Interviewer: The target is a BetI-type transcriptional repressor C-terminal domain-containing protein.

Its sequence is: MTDTAWDRLLDLLDHFAANPELPLSPDVERTFAALCTQAIEDGSVDRELHVDDTARWLTGLVVAHRAVRDTHPDVPADADLGVLRVVVTRWLHPARPR

The starting minibinder is: QRERERERERERERALAYLRHLYIQLLIQVLKKAEEGGSGETPEQVLRKALAYRKFYLYLTRRIIEWDQ

In silico complex, binder last:
């Protein structure tokens, strides 16, 4: 069960990263932004981040991930998704606990 | 305990290597669009986008390096 905005953010990331046939529309980017806003409110995302820029970069990372998968198809897909989640987590989590 | 620390170091190294691949792909796409002429962007706009990607990459690299320190 997906309980938090952070969990939903990662699920959205996984979904669009794993399924390259799905279009990355402005609606997807706006959903990233909305989830980032909610995650800032609950403390799971760094409040210093600019939400709209962050959503744009999340979309860009999905595009880049898909491109990396096209050039390295022999690596297990779930392993690369795991590494993508690490990158995003390191980026978005607060630098220091409150 | 020591094995857990080594696993964290390997995870960080994998993340940094993967981030580099992501960055290279973002730059390749910028260059392909500029070469095709389909973007309509000026050389200044293309440069600004490439510098923004580089800044983002350097920022993420720092965040990954500093996570367990």
């Amino acid at each position: 069960m997906t309980d938090t905005a952070w969990d939903r953010l990662l699920d959205l990331l996984d979904h669009f990263a794993a399924n390259p046939e799905l279009p990355l529309s402005p609606d997807v980017e706006r959903t990233f932004a909305a989830l980032c806003t909610q995650a800032i409110e609950d403390g799971s995302v760094d409040r210093e981040l600019h939400v709209d820029d962050t959503a744009r970069w999340l979309t860009g990372l999905v595009v880049a991930h898909r491109a990396v998968r096209d050039t390295h198809p022999d690596v297990p897909a779930d392993a690369d998704l795991g590494v993508l989640r690490v990158v995003v987590t390191r980026w978005l989590h607060p630098a220091r606990p409150r | 305990q020591r094995e857990r620390e080594r696993e964290r170091e390997r995870e960080r190294e994998r993340a940094l290597a993967y981030l580099r691949h992501l960055y290279i792909q973002l730059l390749i796409q910028v260059l392909k669009k500029a070469e095709e002429g389909g973007s309509g962007e000026t050389p200044e706009q293309v440069l600004r986008k490439a510098l923004a990607y580089r800044k983002f990459y350097l920022y993420l690299t720092r965040r990954i390096i500093e996570w367990d320190q």

Designer: Every structure here is a computed model, and every binding outcome is predicted rather than measured.

Interviewer: The binder swap W67Y would impair recognition of the target. True?

Designer: Not true; predicted recognition improves greatly. In the binder's second helix, tryptophan rests against the target's R90. Tyrosine keeps that contact and also reaches target H93. Binder A52 loses its packing against target W57, but R90 gains a hydrogen bond to the backbone of binder I64 and a salt bridge with binder D68. The smaller ring may let this end settle closer. This mutant becomes the reference, the design that swaps are made on and compared with.

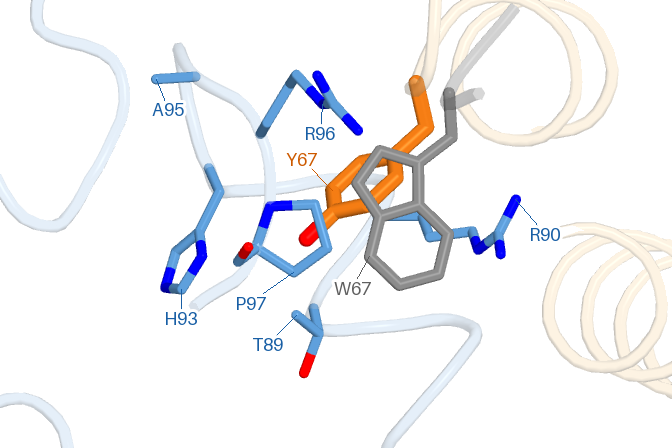
W67Y, with the old side chain gray, the new one orange, and target residues including R90 and H93 blue. Only one of the repeated predictions is pictured each time, with dashes for its possible hydrogen bonds; the text follows the consensus of the predictions, so the two can differ.

Interviewer: Is binding gained or reduced with L51S?

Designer: Neither; it is predicted to stay about the same. Neither leucine nor serine at this second-helix position makes lasting contact with the target. The reference keeps leucine.

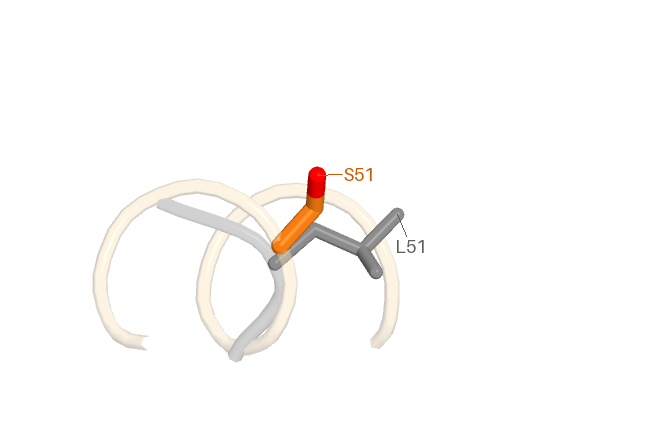
L51S, with no target residue near enough to draw.

Interviewer: I need a binder at least as good as the reference. Does H21Q clear that bar?

Designer: Yes, it roughly matches it in the predictions. In the first helix, glutamine lies against target V68, as histidine does, and adds a hydrogen bond to target H72. That bond may only repay the cost of displacing water. Histidine stays.

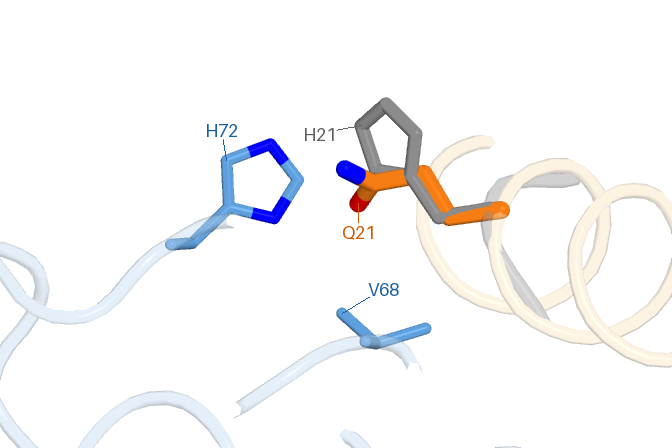
H21Q beside target V68 and H72.

Interviewer: Is the Y67E mutant a stronger binder than the reference?

Designer: No, it is predicted to be far weaker. Glutamate still touches target R90, but forms no salt bridge with it and loses target H93. New contacts from binder Q25, L26 and A52 don't compensate. A ring seems to suit this patch better than an opposite charge, so tyrosine stays.

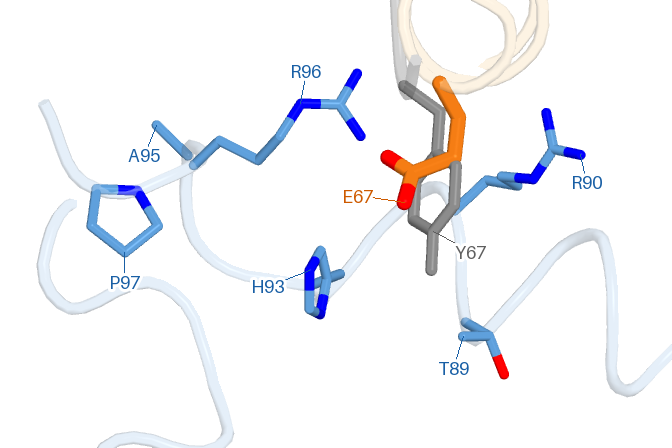
Y67E near target R90, H93 and R96.

Interviewer: A15Y together with D68Y would impair recognition. True?

Designer: True, predicted recognition suffers badly. In the reference, the small first-helix A15 sits against target V86, and D68, in the binder's tail, pairs with target R90. The mutant can't be placed reliably on the target, so its contacts are unknown. Crowding at 15 or losing the charge at 68 could be responsible. Neither swap is kept.

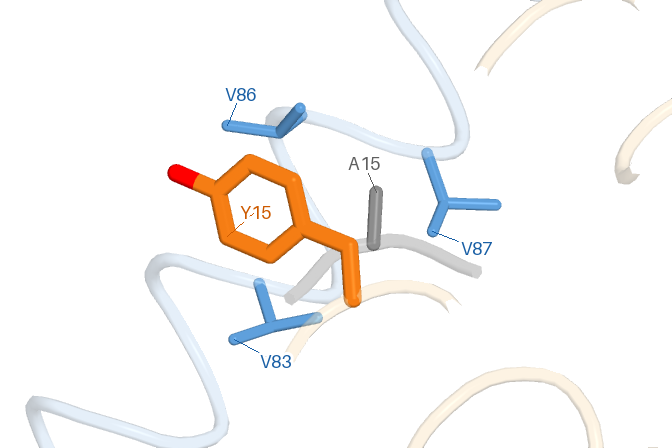
A15Y beside target V83, V86 and V87.

Interviewer: Does L22V gain binding or reduce it?

Designer: It reduces predicted binding sharply. Leucine reaches from the first helix to target A64 and H65, while valine reaches only A64. The binder's neighbouring Y18 also loses its packing against target H65, V68 and D80, though it picks up V87. Leucine's length probably both fills this spot and helps position that ring, and it stays.

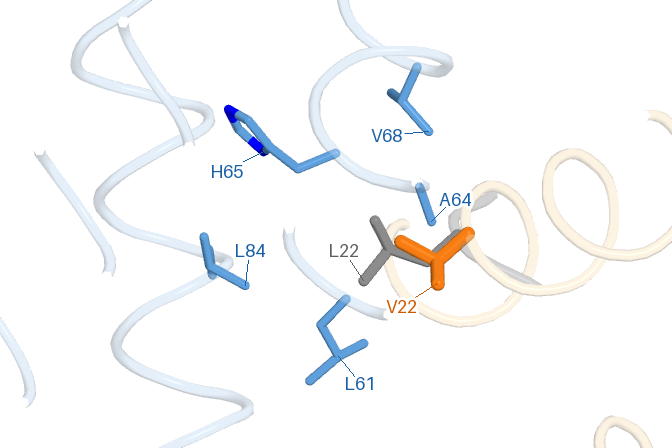
L22V among target L61, A64, H65, V68 and L84.

Interviewer: Is a mutant with Q29L and I64Q at least as good as the reference?

Designer: No, it is predicted to fall far short. Binder Q29 only grazes target V63 and A67, and leucine holds no contact there. At 64, glutamine touches target V87 and R90, as isoleucine does, but hydrogen bonds to V87's backbone, and the bond to R90 is lost. Despite some new contacts elsewhere, binder Y18 loses packing and binder R63 loses its salt bridge with target D46. A polar group in a greasy spot is a plausible cause, though the swaps aren't separated. Both are dropped.

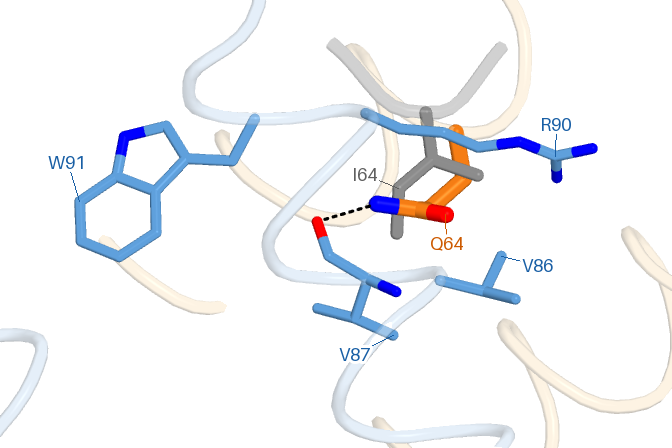
I64Q among target V86, V87, R90 and W91.

Interviewer: Do R12K and D68L make a stronger binder?

Designer: No, a much weaker one by prediction. In the reference, first-helix R12 just brushes target R90, while binder D68 forms a salt bridge with it. The mutant has no dependable binding arrangement. Both mutants lacking D68 fare badly, which hints that its charge matters, but each carries a second swap. The reference stands.

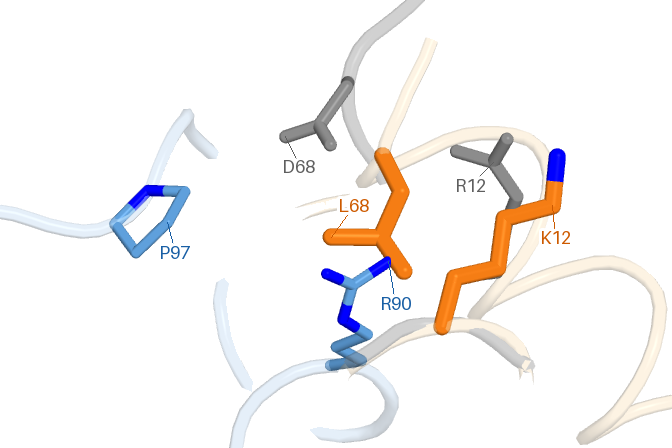
D68L and R12K laid onto the earlier design's pose, with target R90 and P97.

Interviewer: Y67Q would impair recognition. True?

Designer: True, and the predicted loss is large. Glutamine stays against target R90 and hydrogen bonds to the backbone of target H93 and P94, but gives up tyrosine's packing against H93. As with glutamate, a flexible polar side chain seems a poor substitute for the ring. Tyrosine stays.

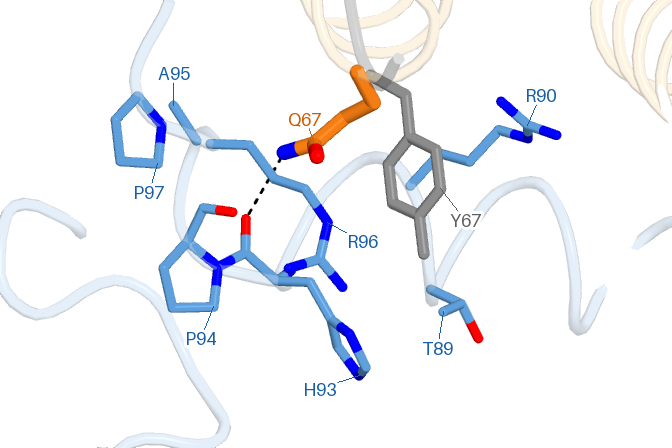
Y67Q near target R90, H93 and P94.

Interviewer: Is binding gained or reduced with F56I plus I64D?

Designer: Greatly reduced, the predictions say. In the reference, these second-helix residues cover largely hydrophobic surface: F56 meets target W57, L61 and W91, and I64 meets target V87 and R90. The mutant's placement is too uncertain to read contacts from. Removing the ring or burying a charge could each be costly, and neither swap is kept.

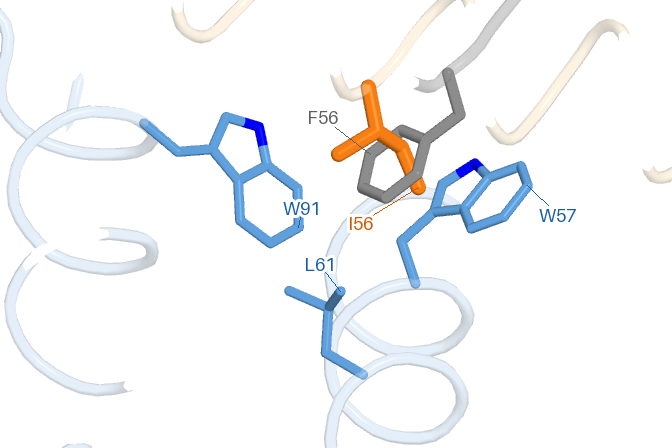
F56I laid onto the earlier design's pose, with target W57, L61 and W91.

Interviewer: Does R12P with Q25K clear the bar set by the reference?

Designer: No, its predicted binding falls short. Proline at 12 skims target R90, as arginine does. Lysine at 25 keeps glutamine's contacts with target A67 and V68, and adds packing and a hydrogen bond with target T71. These contacts don't explain the loss, though proline may disturb the first helix. Both swaps are dropped.

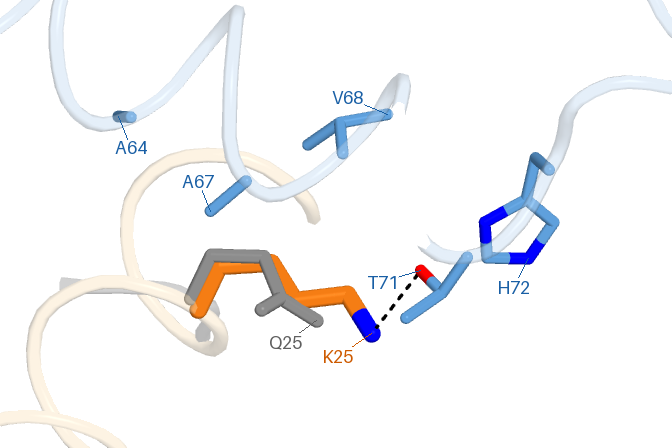
Q25K near target A67, V68 and T71.

Interviewer: Is the A52I mutant a stronger binder?

Designer: No, it is predicted to be about equivalent. Alanine in the second helix hardly reaches target W57, while isoleucine rests against it. The added contact brings no clear benefit, so alanine stays.

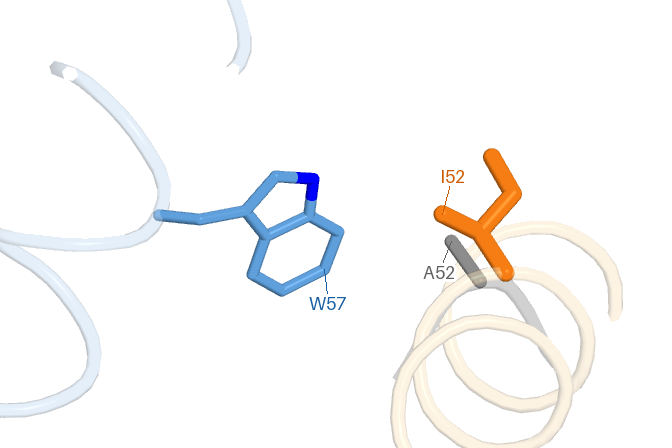
A52I beside target W57.

Interviewer: E35A with Y53V would impair recognition. True?

Designer: Not true; predicted recognition improves. Position 35, in the first helix, has no lasting target contact either way. At 53, in the second, valine leans on target W57, as tyrosine does. Elsewhere, binder H21, L22 and Q25 gain contacts with target H72, L61 and A64, respectively. A smaller residue at 53 may let the helices seat closer, or alanine may steady the first helix, so neither swap gets sole credit. Both go into the new reference.

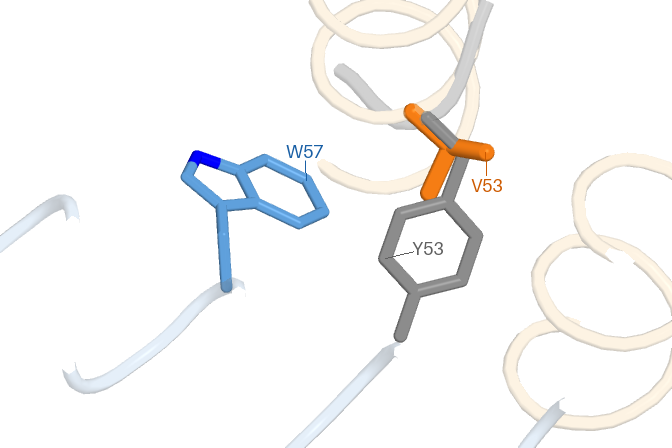
Y53V beside target W57.

Interviewer: Is binding gained or reduced with A17G?

Designer: Neither; modelled binding is essentially unchanged. Neither residue engages the target from this first-helix position. Glycine can loosen a helix, but no cost shows here. Alanine stays.

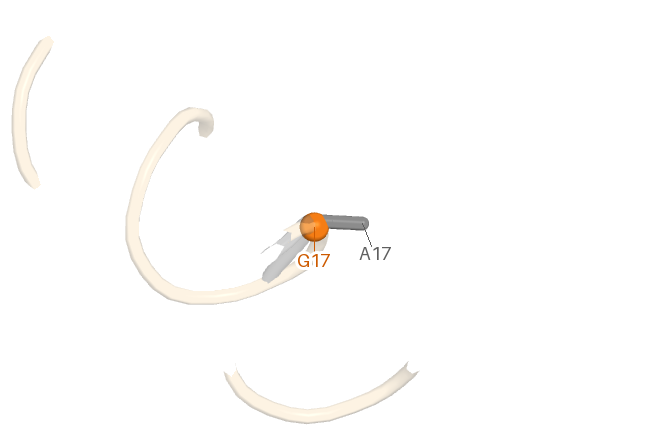
A17G, with no target residue close enough to show.

Interviewer: Does H21M with Q25A at least equal the reference?

Designer: Yes, it is expected to bind about as well. Methionine preserves histidine's contacts with target V68 and H72. Alanine keeps target A64 but gives up glutamine's reach to A67 and V68, which suggests those contacts are dispensable, at least alongside methionine. The reference is unchanged.

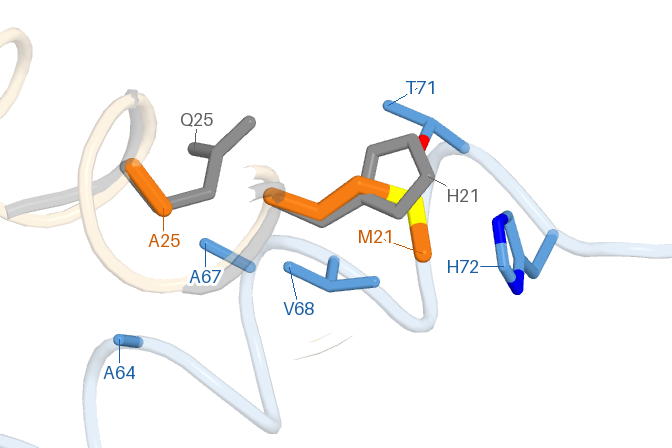
Q25A and H21M near target A64, A67, V68 and H72.

Interviewer: Do Q29I and P43R give a stronger binder?

Designer: No, a comparable one by prediction. Binder Q29 now lies against target V63, which isoleucine only grazes. Position 43, in the second helix, makes no lasting contact as proline or arginine. Neither swap is carried forward.

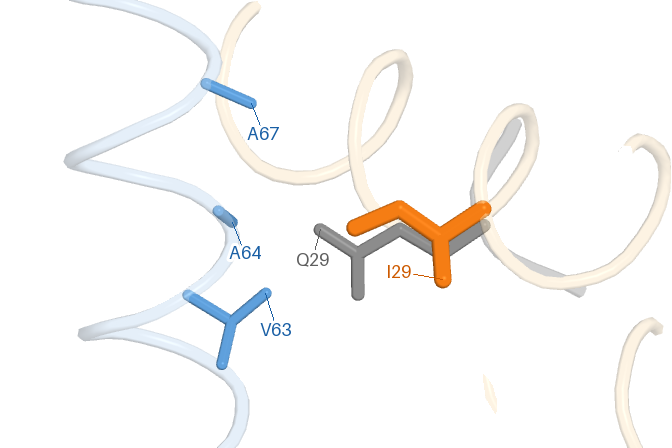
Q29I beside target V63, A64 and A67.

Interviewer: H21Q with Y23I would impair recognition. True?

Designer: Not true; predicted recognition holds steady. Glutamine trades histidine's packing against target V68 and H72 for a hydrogen bond to H72, apparently an even exchange. Nearby binder position 23 doesn't engage the target with either side chain. The reference stands.

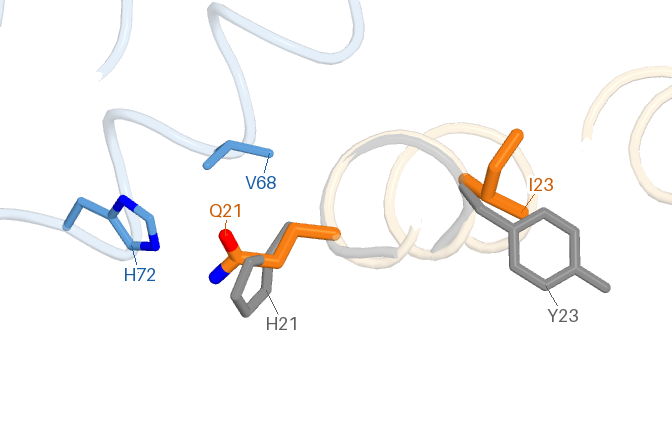
H21Q and Y23I, with target V68 and H72.

Interviewer: Is binding gained or reduced with I24T?

Designer: Neither; the prediction is about the same. Isoleucine and threonine both lack a stable target contact at this first-helix position, which probably explains the tolerance. Isoleucine stays.

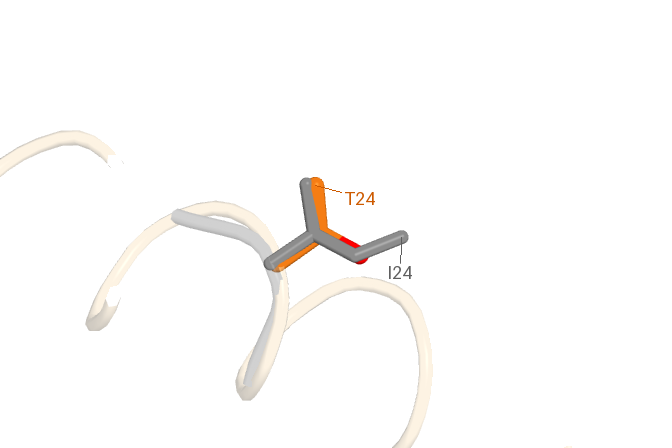
I24T, with no target residue within drawing range.

Interviewer: Which design comes out best overall?

Designer: The one carrying W67Y, E35A and Y53V, which is predicted to bind far better than the start, with a confidently modelled interface.

Its sequence is: QRERERERERERERALAYLRHLYIQLLIQVLKKAAEGGSGETPEQVLRKALAVRKFYLYLTRRIIEYDQ

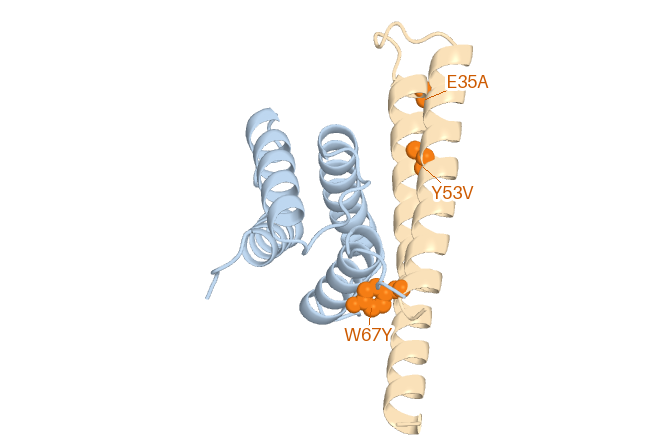
The whole final complex, with the target pale blue, the binder pale orange, and side chains that differ from the start as orange spheres.

Interviewer: What does this target want from a binder?

Designer: The predictions favor two helices with a hydrophobic face and charged partners at its edges. On the first, binder Y18 and L22 cover the area around target A64, H65 and V68, and leucine is much preferred to the shorter valine. On the second, binder V53, F56, Y59, L60 and I64 cover target W57, L61, V87 and W91. At binder position 67, tyrosine against target R90 and H93 is favored over tryptophan, glutamate and glutamine. Salt bridges join binder E11 and D68 to target R90, and binder R63 to target D46. Several of these roles rest on modelled contacts alone.

The predictions argue against shortening L22 or removing the ring at 67. Less certainly, because the swaps come in pairs, they disfavor bulk at 15, proline at 12, polar side chains at 64, and losing F56 or D68. Binder positions 17, 21, 24, 51 and 52 tolerate the swaps tried, and an extra hydrogen bond at the rim brings no predicted gain by itself. What the predictions favor most is close hydrophobic and aromatic packing, with the contacts around target R90 intact.